A two-helix grip on an SRPBCC protein

An aspartate stands out on the β-sheet face of this target, an SRPBCC family protein from Nitrososphaerota, amid mostly aromatic, aliphatic and small polar side chains. A 63-residue minibinder lays two helices across that face.

Target: MSKTVLSHNKNGSFSGMVSQSITINVSVSTLWKEVGNFGGLSDWVLDVKKTEFLSKIKNDVGAARKIMFSDGSTVIEYAVGWKEKEYLSYIATSGLPLDGYHATLSITPKGKSCNLGWSSFLISQDSDKKKFEEFLTFMESFYSKSLETLKENLEKAT

Starting binder: DEDIREIMRVLKRWIIALVKHGASPEQLEWVLEDLQYAYRQLGGESKEELIEELKELIKELMQ

Backbone model:
């Protein structure tokens, strides 16, 4: 399942998840150069205009980024998990219509190729299940389009 | 180590948000295990004390 509502929480909000993956025909090291560049989102993430670090730490747990989208909106995210060439995870604290957002980008080698997974755990702000489901659908598309761009960029360069 | 202290504040707020939203003990355990595992990958032995502080907070919140 690429998206699902996992539970209806006691306070009336909802928890859910989104998961997308793609096979990219490059080495782990090549893929990690882009995925592990915490400040490089404008290269491949849909509608990102610019990313600025809010932290002195850049590509490790402790990194904080402000993401500016082409529509003028901003999101602030903190890296909370980091394993070179394997995965990174982050939490969004501002800018999303959510009370919680934790996401992971993970790399699984597949011979000469890699599988890149992008998954998240989400908590809605309110009890509007339909609105939350619509947001999950938006995130699903956001992830898949971004992953396709990354695949195109990296495979064209090789 | 201001960046690490900020991450600890962010994680504490995240755990509090999970509790406030009535996440099940099972959901909390899975998320806490993932966060705990991620923090063990932080490296640097000077950071382990901060990780243990977070573990104690999580334990108290799961009572």
């Amino acid at each position: 399942m690429s998206k699902t509502v996992l539970s209806h929480n006691k306070n009336g909000s909802f928890s859910g998840m989104v998961s997308q993956s793609i096979t990219i025909n490059v080495s782990v090291s090549t893929l990690w150069k882009e995925v592990g560049n915490f400040g490089g989102l404008s290269d491949w993430v849909l509608d990102v205009k610019k990313t600025e670090f809010l932290s002195k730490i850049k590509n490790d747990v402790g990194a904080a980024r402000k993401i500016m989208f082409s529509d003028g909106s901003t999101v602030i995210e903190y890296a909370v998990g980091w394993k070179e060439k394997e995965y990174l995870s982050y939490i969004a604290t501002s800018g999303l219509p959510l009370d919680g957002y934790h996401a992971t980008l993970s790399i699984t080698p597949k011979g000469k190729s890699c599988n890149l997974g992008w998954s998240s755990f989400l908590i809605s702000q309110d009890s509007d299940k339909k609105k939350f489901e619509e947001f999950l659908t938006f995130m699903e598309s956001f992830y898949s389009k971004s992953l396709e761009t990354l695949k195109e960029n990296l495979e064209k360069a090789t | 180590d201001e960046d690490i202290r900020e991450i600890m504040r962010v994680l504490k707020r995240w755990i509090i948000a999970l509790v406030k939203h009535g996440a099940s003990p099972e959901q909390l355990e899975w998320v806490l295990e993932d966060l705990q595992y991620a923090y063990r990958q932080l490296g640097g032995e000077s950071k382990e004390e901060l990780i243990e502080e977070l573990k104690e907070l999580i334990k108290e919140l799961m009572q």

The binder's first helix runs from target I57, past Y78, to the aspartate, D99. Its second returns by way of target F121 and Y87. Every structure and outcome here is computed, so binding is only predicted, never measured. Each candidate is compared with the parent sequence, the best design so far.

1. V10->I/A38->V enlarges a side chain on each helix. Binder V10 rests on target Y78 and T93, while A38 grazes target V80 and G81. Predicted affinity falls, and the model cannot place the binder reliably. Crowding against the sheet is plausible, though there are no dependable contacts to check.

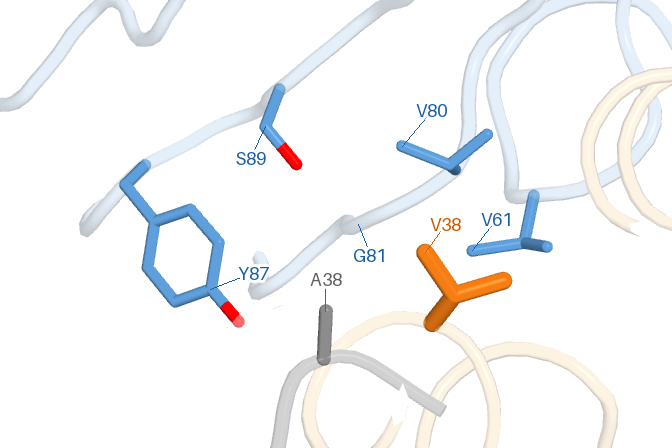
A38->V overlaid on the parent pose near target V80, G81 and Y87, with the old side chain gray, the new one orange and target residues blue. In every panel, a dashed line is a polar contact in that particular model; the discussion ignores those that don't recur across predictions.

2. E6->L/Y39->H alters a glutamate that hydrogen-bonds to target Y78 and a tyrosine lying against target V61. The pair is predicted to diminish binding, and the pose is again uncertain. Leucine cannot make that hydrogen bond and histidine offers less nonpolar surface, so either could be responsible.

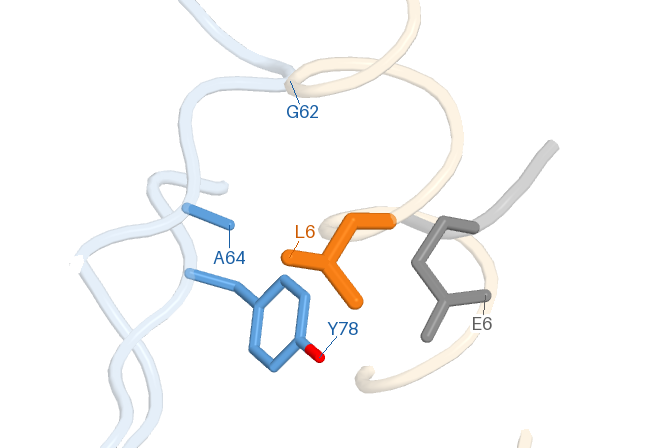
E6->L overlaid on the parent pose beside target G62, A64 and Y78.

3. W14->F/Q27->F puts phenylalanine on both helices. Binder W14 covers target I91, G100, Y101 and H102, and Q27 hydrogen-bonds to target S7. The candidate ranks lower, with no trustworthy docking arrangement. Phenylalanine cannot replace the glutamine's hydrogen bond, but its two effects cannot be separated here.

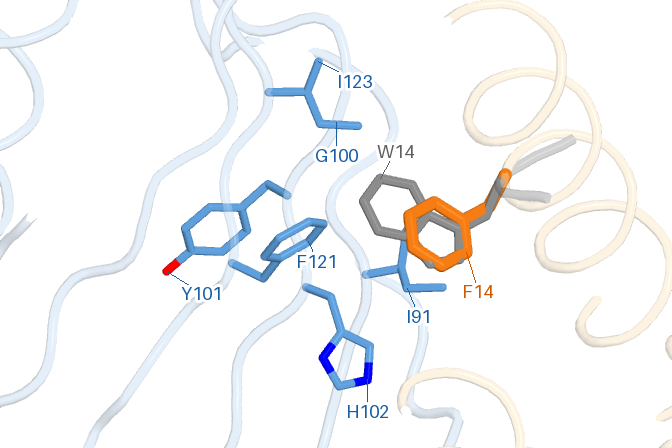
W14->F overlaid on the parent pose among target I91, G100, Y101 and H102.

4. V10->A/A23->V trims the valine on target Y78 and T93 and enlarges a loop alanine that skims target N9. This is predicted to boost binding, and the candidate becomes the parent sequence. A10 keeps Y78, V23 reaches target I123, and binder H21 gains backbone hydrogen bonds to target K10 and N11. The smaller residue may let the helix settle, or the valine may secure the loop.

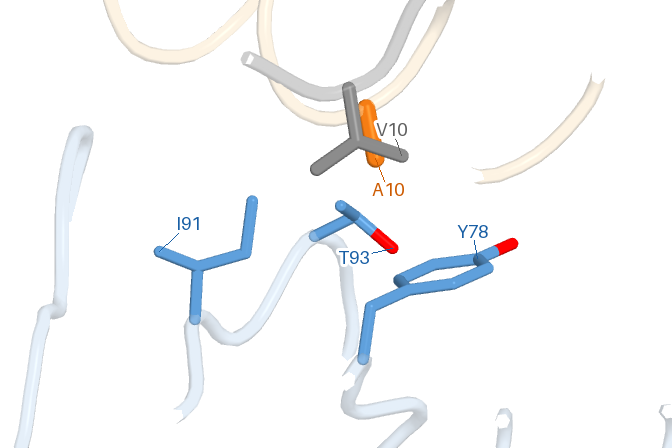
V10->A beside target Y78, I91 and T93.

5. I7->F/W14->F/H21->N changes residues along the first helix. I7 sits on target V61, G62, Y78 and V80; W14 spans the patch from target I91 to I123; H21 hydrogen-bonds to target N11, S13 and D99. Predicted affinity rises, and all three substitutions are carried forward. F7 covers the same site with a broader surface, F14 gives up only F121 and I123, and the compact N21 amide preserves the histidine's side-chain hydrogen bonds. Better fit is a likelier explanation than new partners. W14->F is evidently acceptable in this setting.

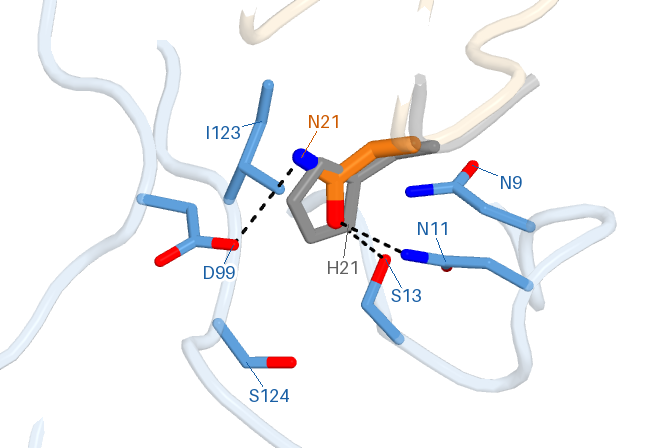
H21->N among target N11, S13, D99 and I123.

6. E6->Q/N21->D removes one negative charge and adds another. E6 now only brushes target Y78, while N21 bonds to target N11, S13 and D99. Predicted binding is essentially unchanged, so the parent sequence stays. D21 keeps N11 but loses the other bonds and sits near the like charge of D99. New packing of binder W30 and V31 on target F121 may offset that cost.

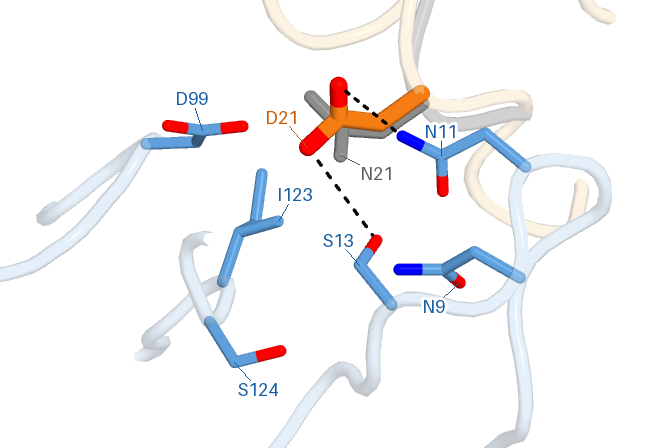
N21->D beside target N11, S13 and D99.

7. E6->Y/A10->S changes two neighbors of target Y78, the glutamate touching it lightly and the alanine resting on it. The candidate ranks far lower. Y6 makes little contact, S10 still meets the ring, and binder N21 loses its bond to target D99. A hydroxyl may be poorly accommodated against Y78, but these small contact changes hardly explain so large a drop.

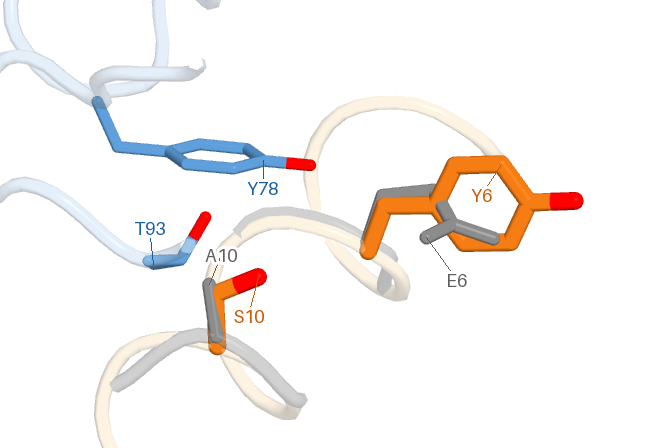
A10->S and E6->Y near target Y78 and T93.

8. S24->P/L35->I replaces a loop serine with no consistent target partner and a leucine lying on target V80. The combination is computed to be favorable and gives the new parent sequence. P24 meets target S7 and binder Q27 gains target L6, although I35 largely withdraws from V80. Proline may stiffen the turn into the second helix, but the isoleucine could also contribute.

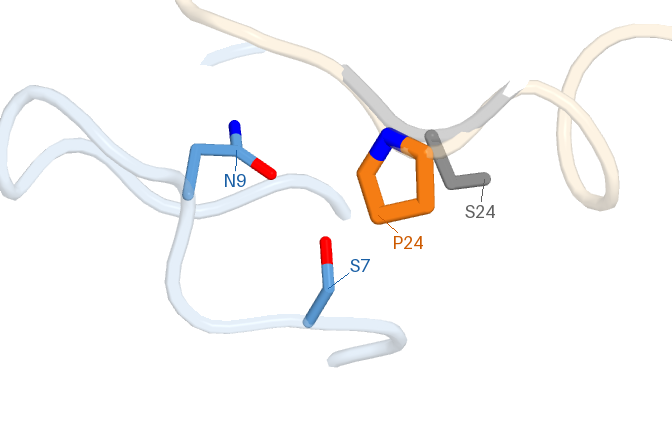
S24->P beside target S7 and N9.

9. L18->I/G43->F alters a leucine at the fringe of target F121 and I123 and a loop glycine with no regular target contact. Predicted affinity falls sharply. F43 finds no lasting partner, I18 only grazes I123, and binder W30 loses target Y87 and T104. The glycine may permit a backbone turn that phenylalanine resists, affecting the interface indirectly.

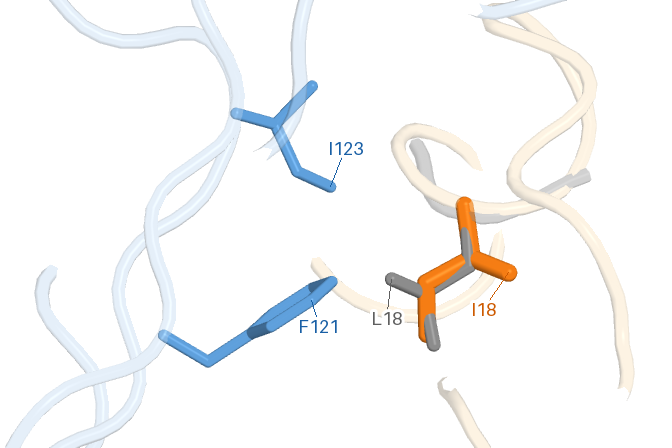
L18->I near target F121 and I123.

10. A17->N/L42->R adds polarity where binder A17 skims target D99 and L42 leans on target V61. The result is computed to be unfavorable. N17 bonds to the D99 backbone and R42 forms a salt bridge with target D60. However, the V61 contact goes, as do the binder K20 salt bridge to D99 and some second-helix packing. The new polar contacts apparently do not repay these losses.

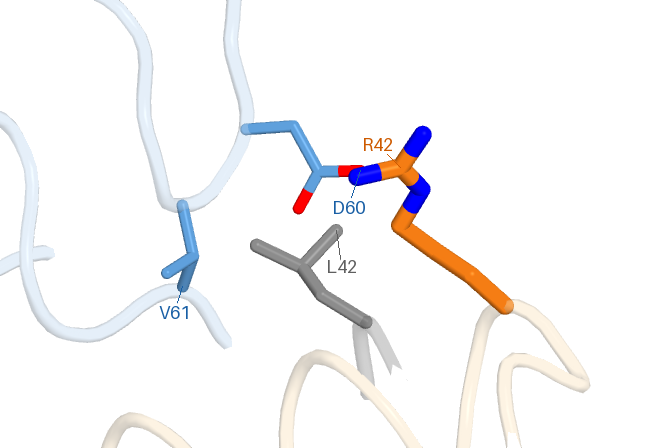
L42->R near target D60 and V61, with the old binder overlaid on the new pose.

11. L18->I/L28->P/V31->I reshapes the cluster around target F121, which L18 touches lightly and L28 and V31 more firmly; V31 also meets target H102. This candidate ranks lower. P28 and I31 keep their partners and I18 settles on target I123, yet distant binder D3 releases target K56 and I57. Proline may distort the second helix and shift the binder, though that is only an inference.

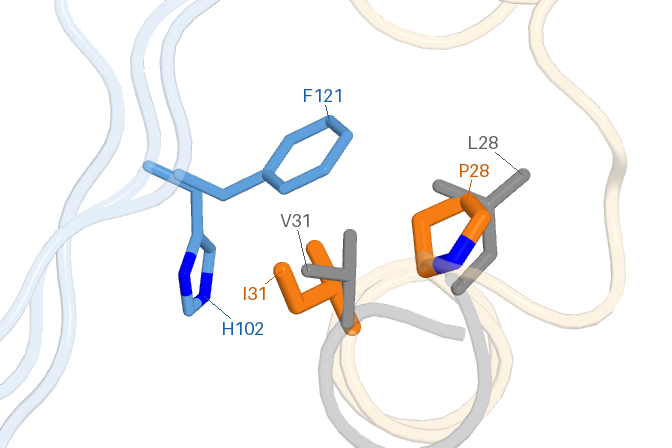
V31->I and L28->P against target H102 and F121.

12. A10->M/L11->F/N21->Q enlarges the residues on target Y78, on V80, and at the polar site formed by N11, S13 and D99. These substitutions are predicted to diminish binding greatly. M10 reaches target T93 and F11 keeps V80, but Q21 loses the asparagine's hydrogen bonds and binder F7 leaves Y78. Added bulk may lift the helix, while glutamine's extra methylene may misplace its amide.

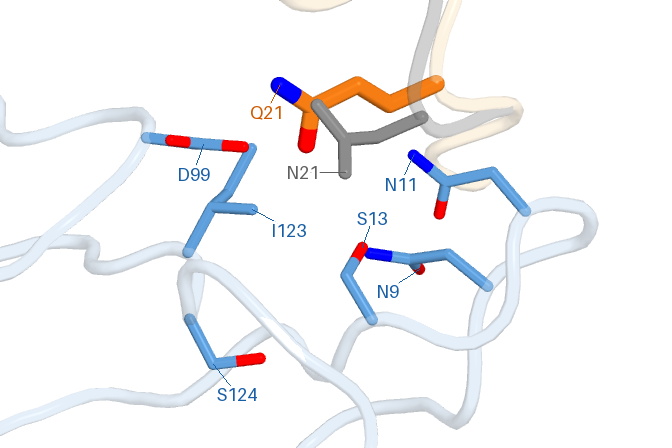
N21->Q near target N11, S13, D99 and I123.

13. F7->R/L11->I changes two residues that share target V80, with F7 also covering V61, G62 and Y78. Predicted affinity drops steeply. R7 hydrogen-bonds to the G62 backbone but abandons both valines, while I11 retains V80. A charged, flexible chain is probably a poor replacement for a ring on this nonpolar patch.

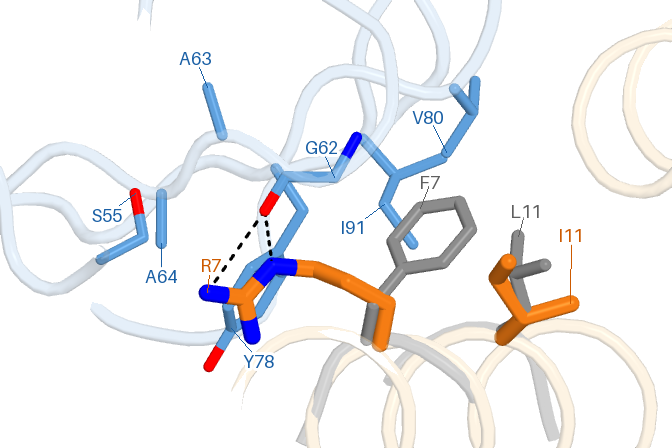
F7->R and L11->I near target G62, Y78 and V80.

14. Q27->I/G43->F replaces the glutamine that touches target L6 and bonds to S7 and S15, along with the loop glycine that has no target partner. The pair is computed to be strongly unfavorable. I27 meets L6 and target F121 but cannot bond to the serines, and F43 again stays clear of the target. Both candidates carrying F43 fare badly, so the lost hydrogen bonds may be only part of the cause.

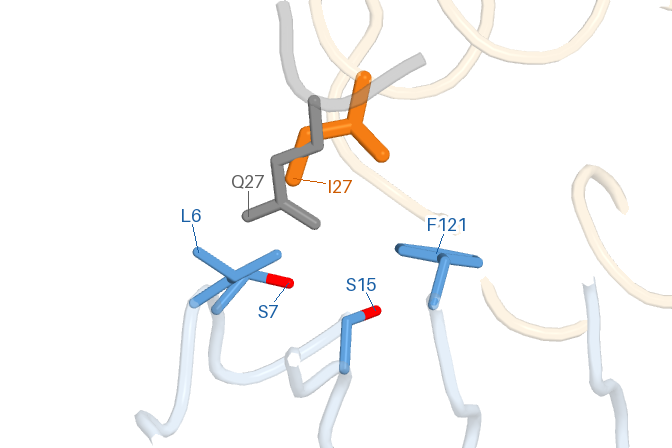
Q27->I among target L6, S7, S15 and F121.

15. F7->H/F14->T/P24->T makes three contacts more polar: F7 on the target V61 and Y78 patch, F14 over target I91 and H102, and P24 on target S7. The candidate ranks much lower and has no well-defined pose. Losing both phenylalanines probably removes too much hydrophobic surface, although the loop change may matter too.

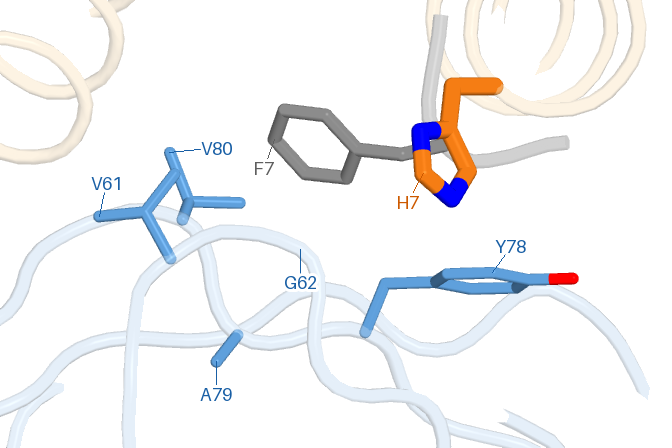
F7->H overlaid on the parent pose near target V61, G62, Y78 and V80.

16. L11->K/D34->E alters the leucine on target V80 and an aspartate hydrogen-bonded to target Y87, S89 and H102. A large fall in affinity is predicted. E34 keeps only S89, suggesting that the shorter acid fits this polar cluster better. K11 still touches V80, but brings a charge to a nonpolar site, and binder F7 loses target Y78.

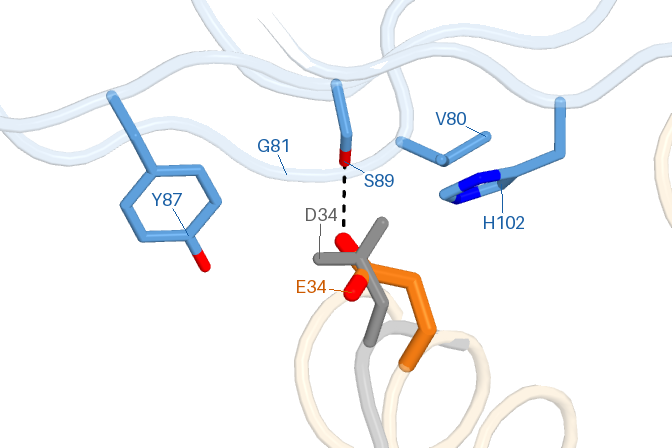
D34->E among target Y87, S89 and H102.

17. A17->E/Q27->F changes the alanine beside target D99 and the glutamine on target L6, S7 and S15. This is predicted to diminish binding severely. E17 brings a like charge near D99, and the salt bridge from binder K20 disappears. F27 trades the serine bonds for target F121, which binder L28 relinquishes. Repulsion and lost hydrogen bonding probably both contribute.

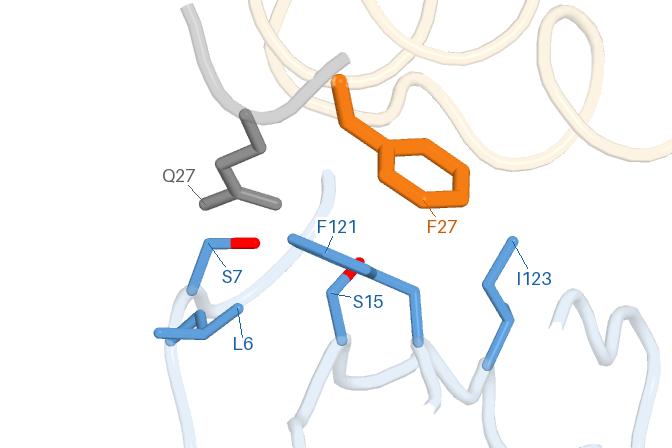
Q27->F near target L6, S7, S15 and F121.

The best design is candidate 8, which carries I7->F/V10->A/W14->F/H21->N/A23->V/S24->P/L35->I. It ranks far above the start and has a confidently predicted interface.

Final binder: DEDIREFMRALKRFIIALVKNGVPPEQLEWVLEDIQYAYRQLGGESKEELIEELKELIKELMQ

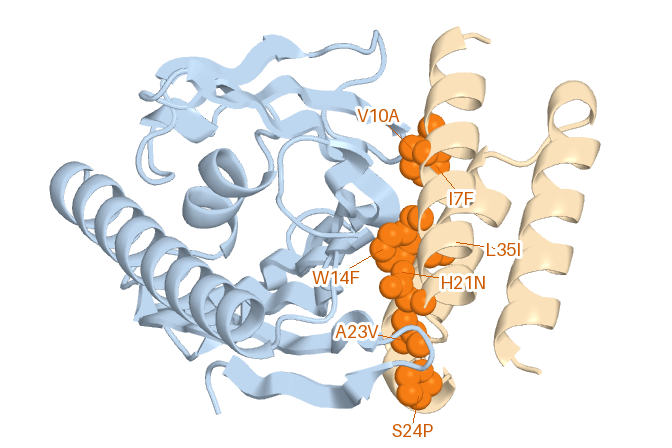
The final complex, with the target pale blue, the binder pale orange and side chains that differ from the start as orange spheres.

The predictions favor a binder that matches this sheet's alternating nonpolar and polar patches, although no substitution was tested alone. On the first helix, they favor phenylalanine at 7 over target V61, Y78 and V80, a small alanine at 10, leucine at 11, and phenylalanine at 14 over target I91 and H102. Valine at 23 and proline at 24 suit the loop, while binder L28 and V31 cover target F121 and L42 covers V61.

The polar sites appear to want side chains of the right length: asparagine at 21 for target N11, S13 and D99, glutamine at 27 for S7 and S15, and aspartate at 34 for Y87, S89 and H102. Binder K20 pairs with target D99, and D3 holds the backbone of target K56 and I57.

The modelled results argue against charge at 7 or 11, enlarging 10, lengthening 21 or 34, hydrophobic replacements at 27, and phenylalanine at 43. Acids near target D99 deserve caution, since aspartate at 21 was tolerated but the candidate with glutamate at 17 ranked far lower.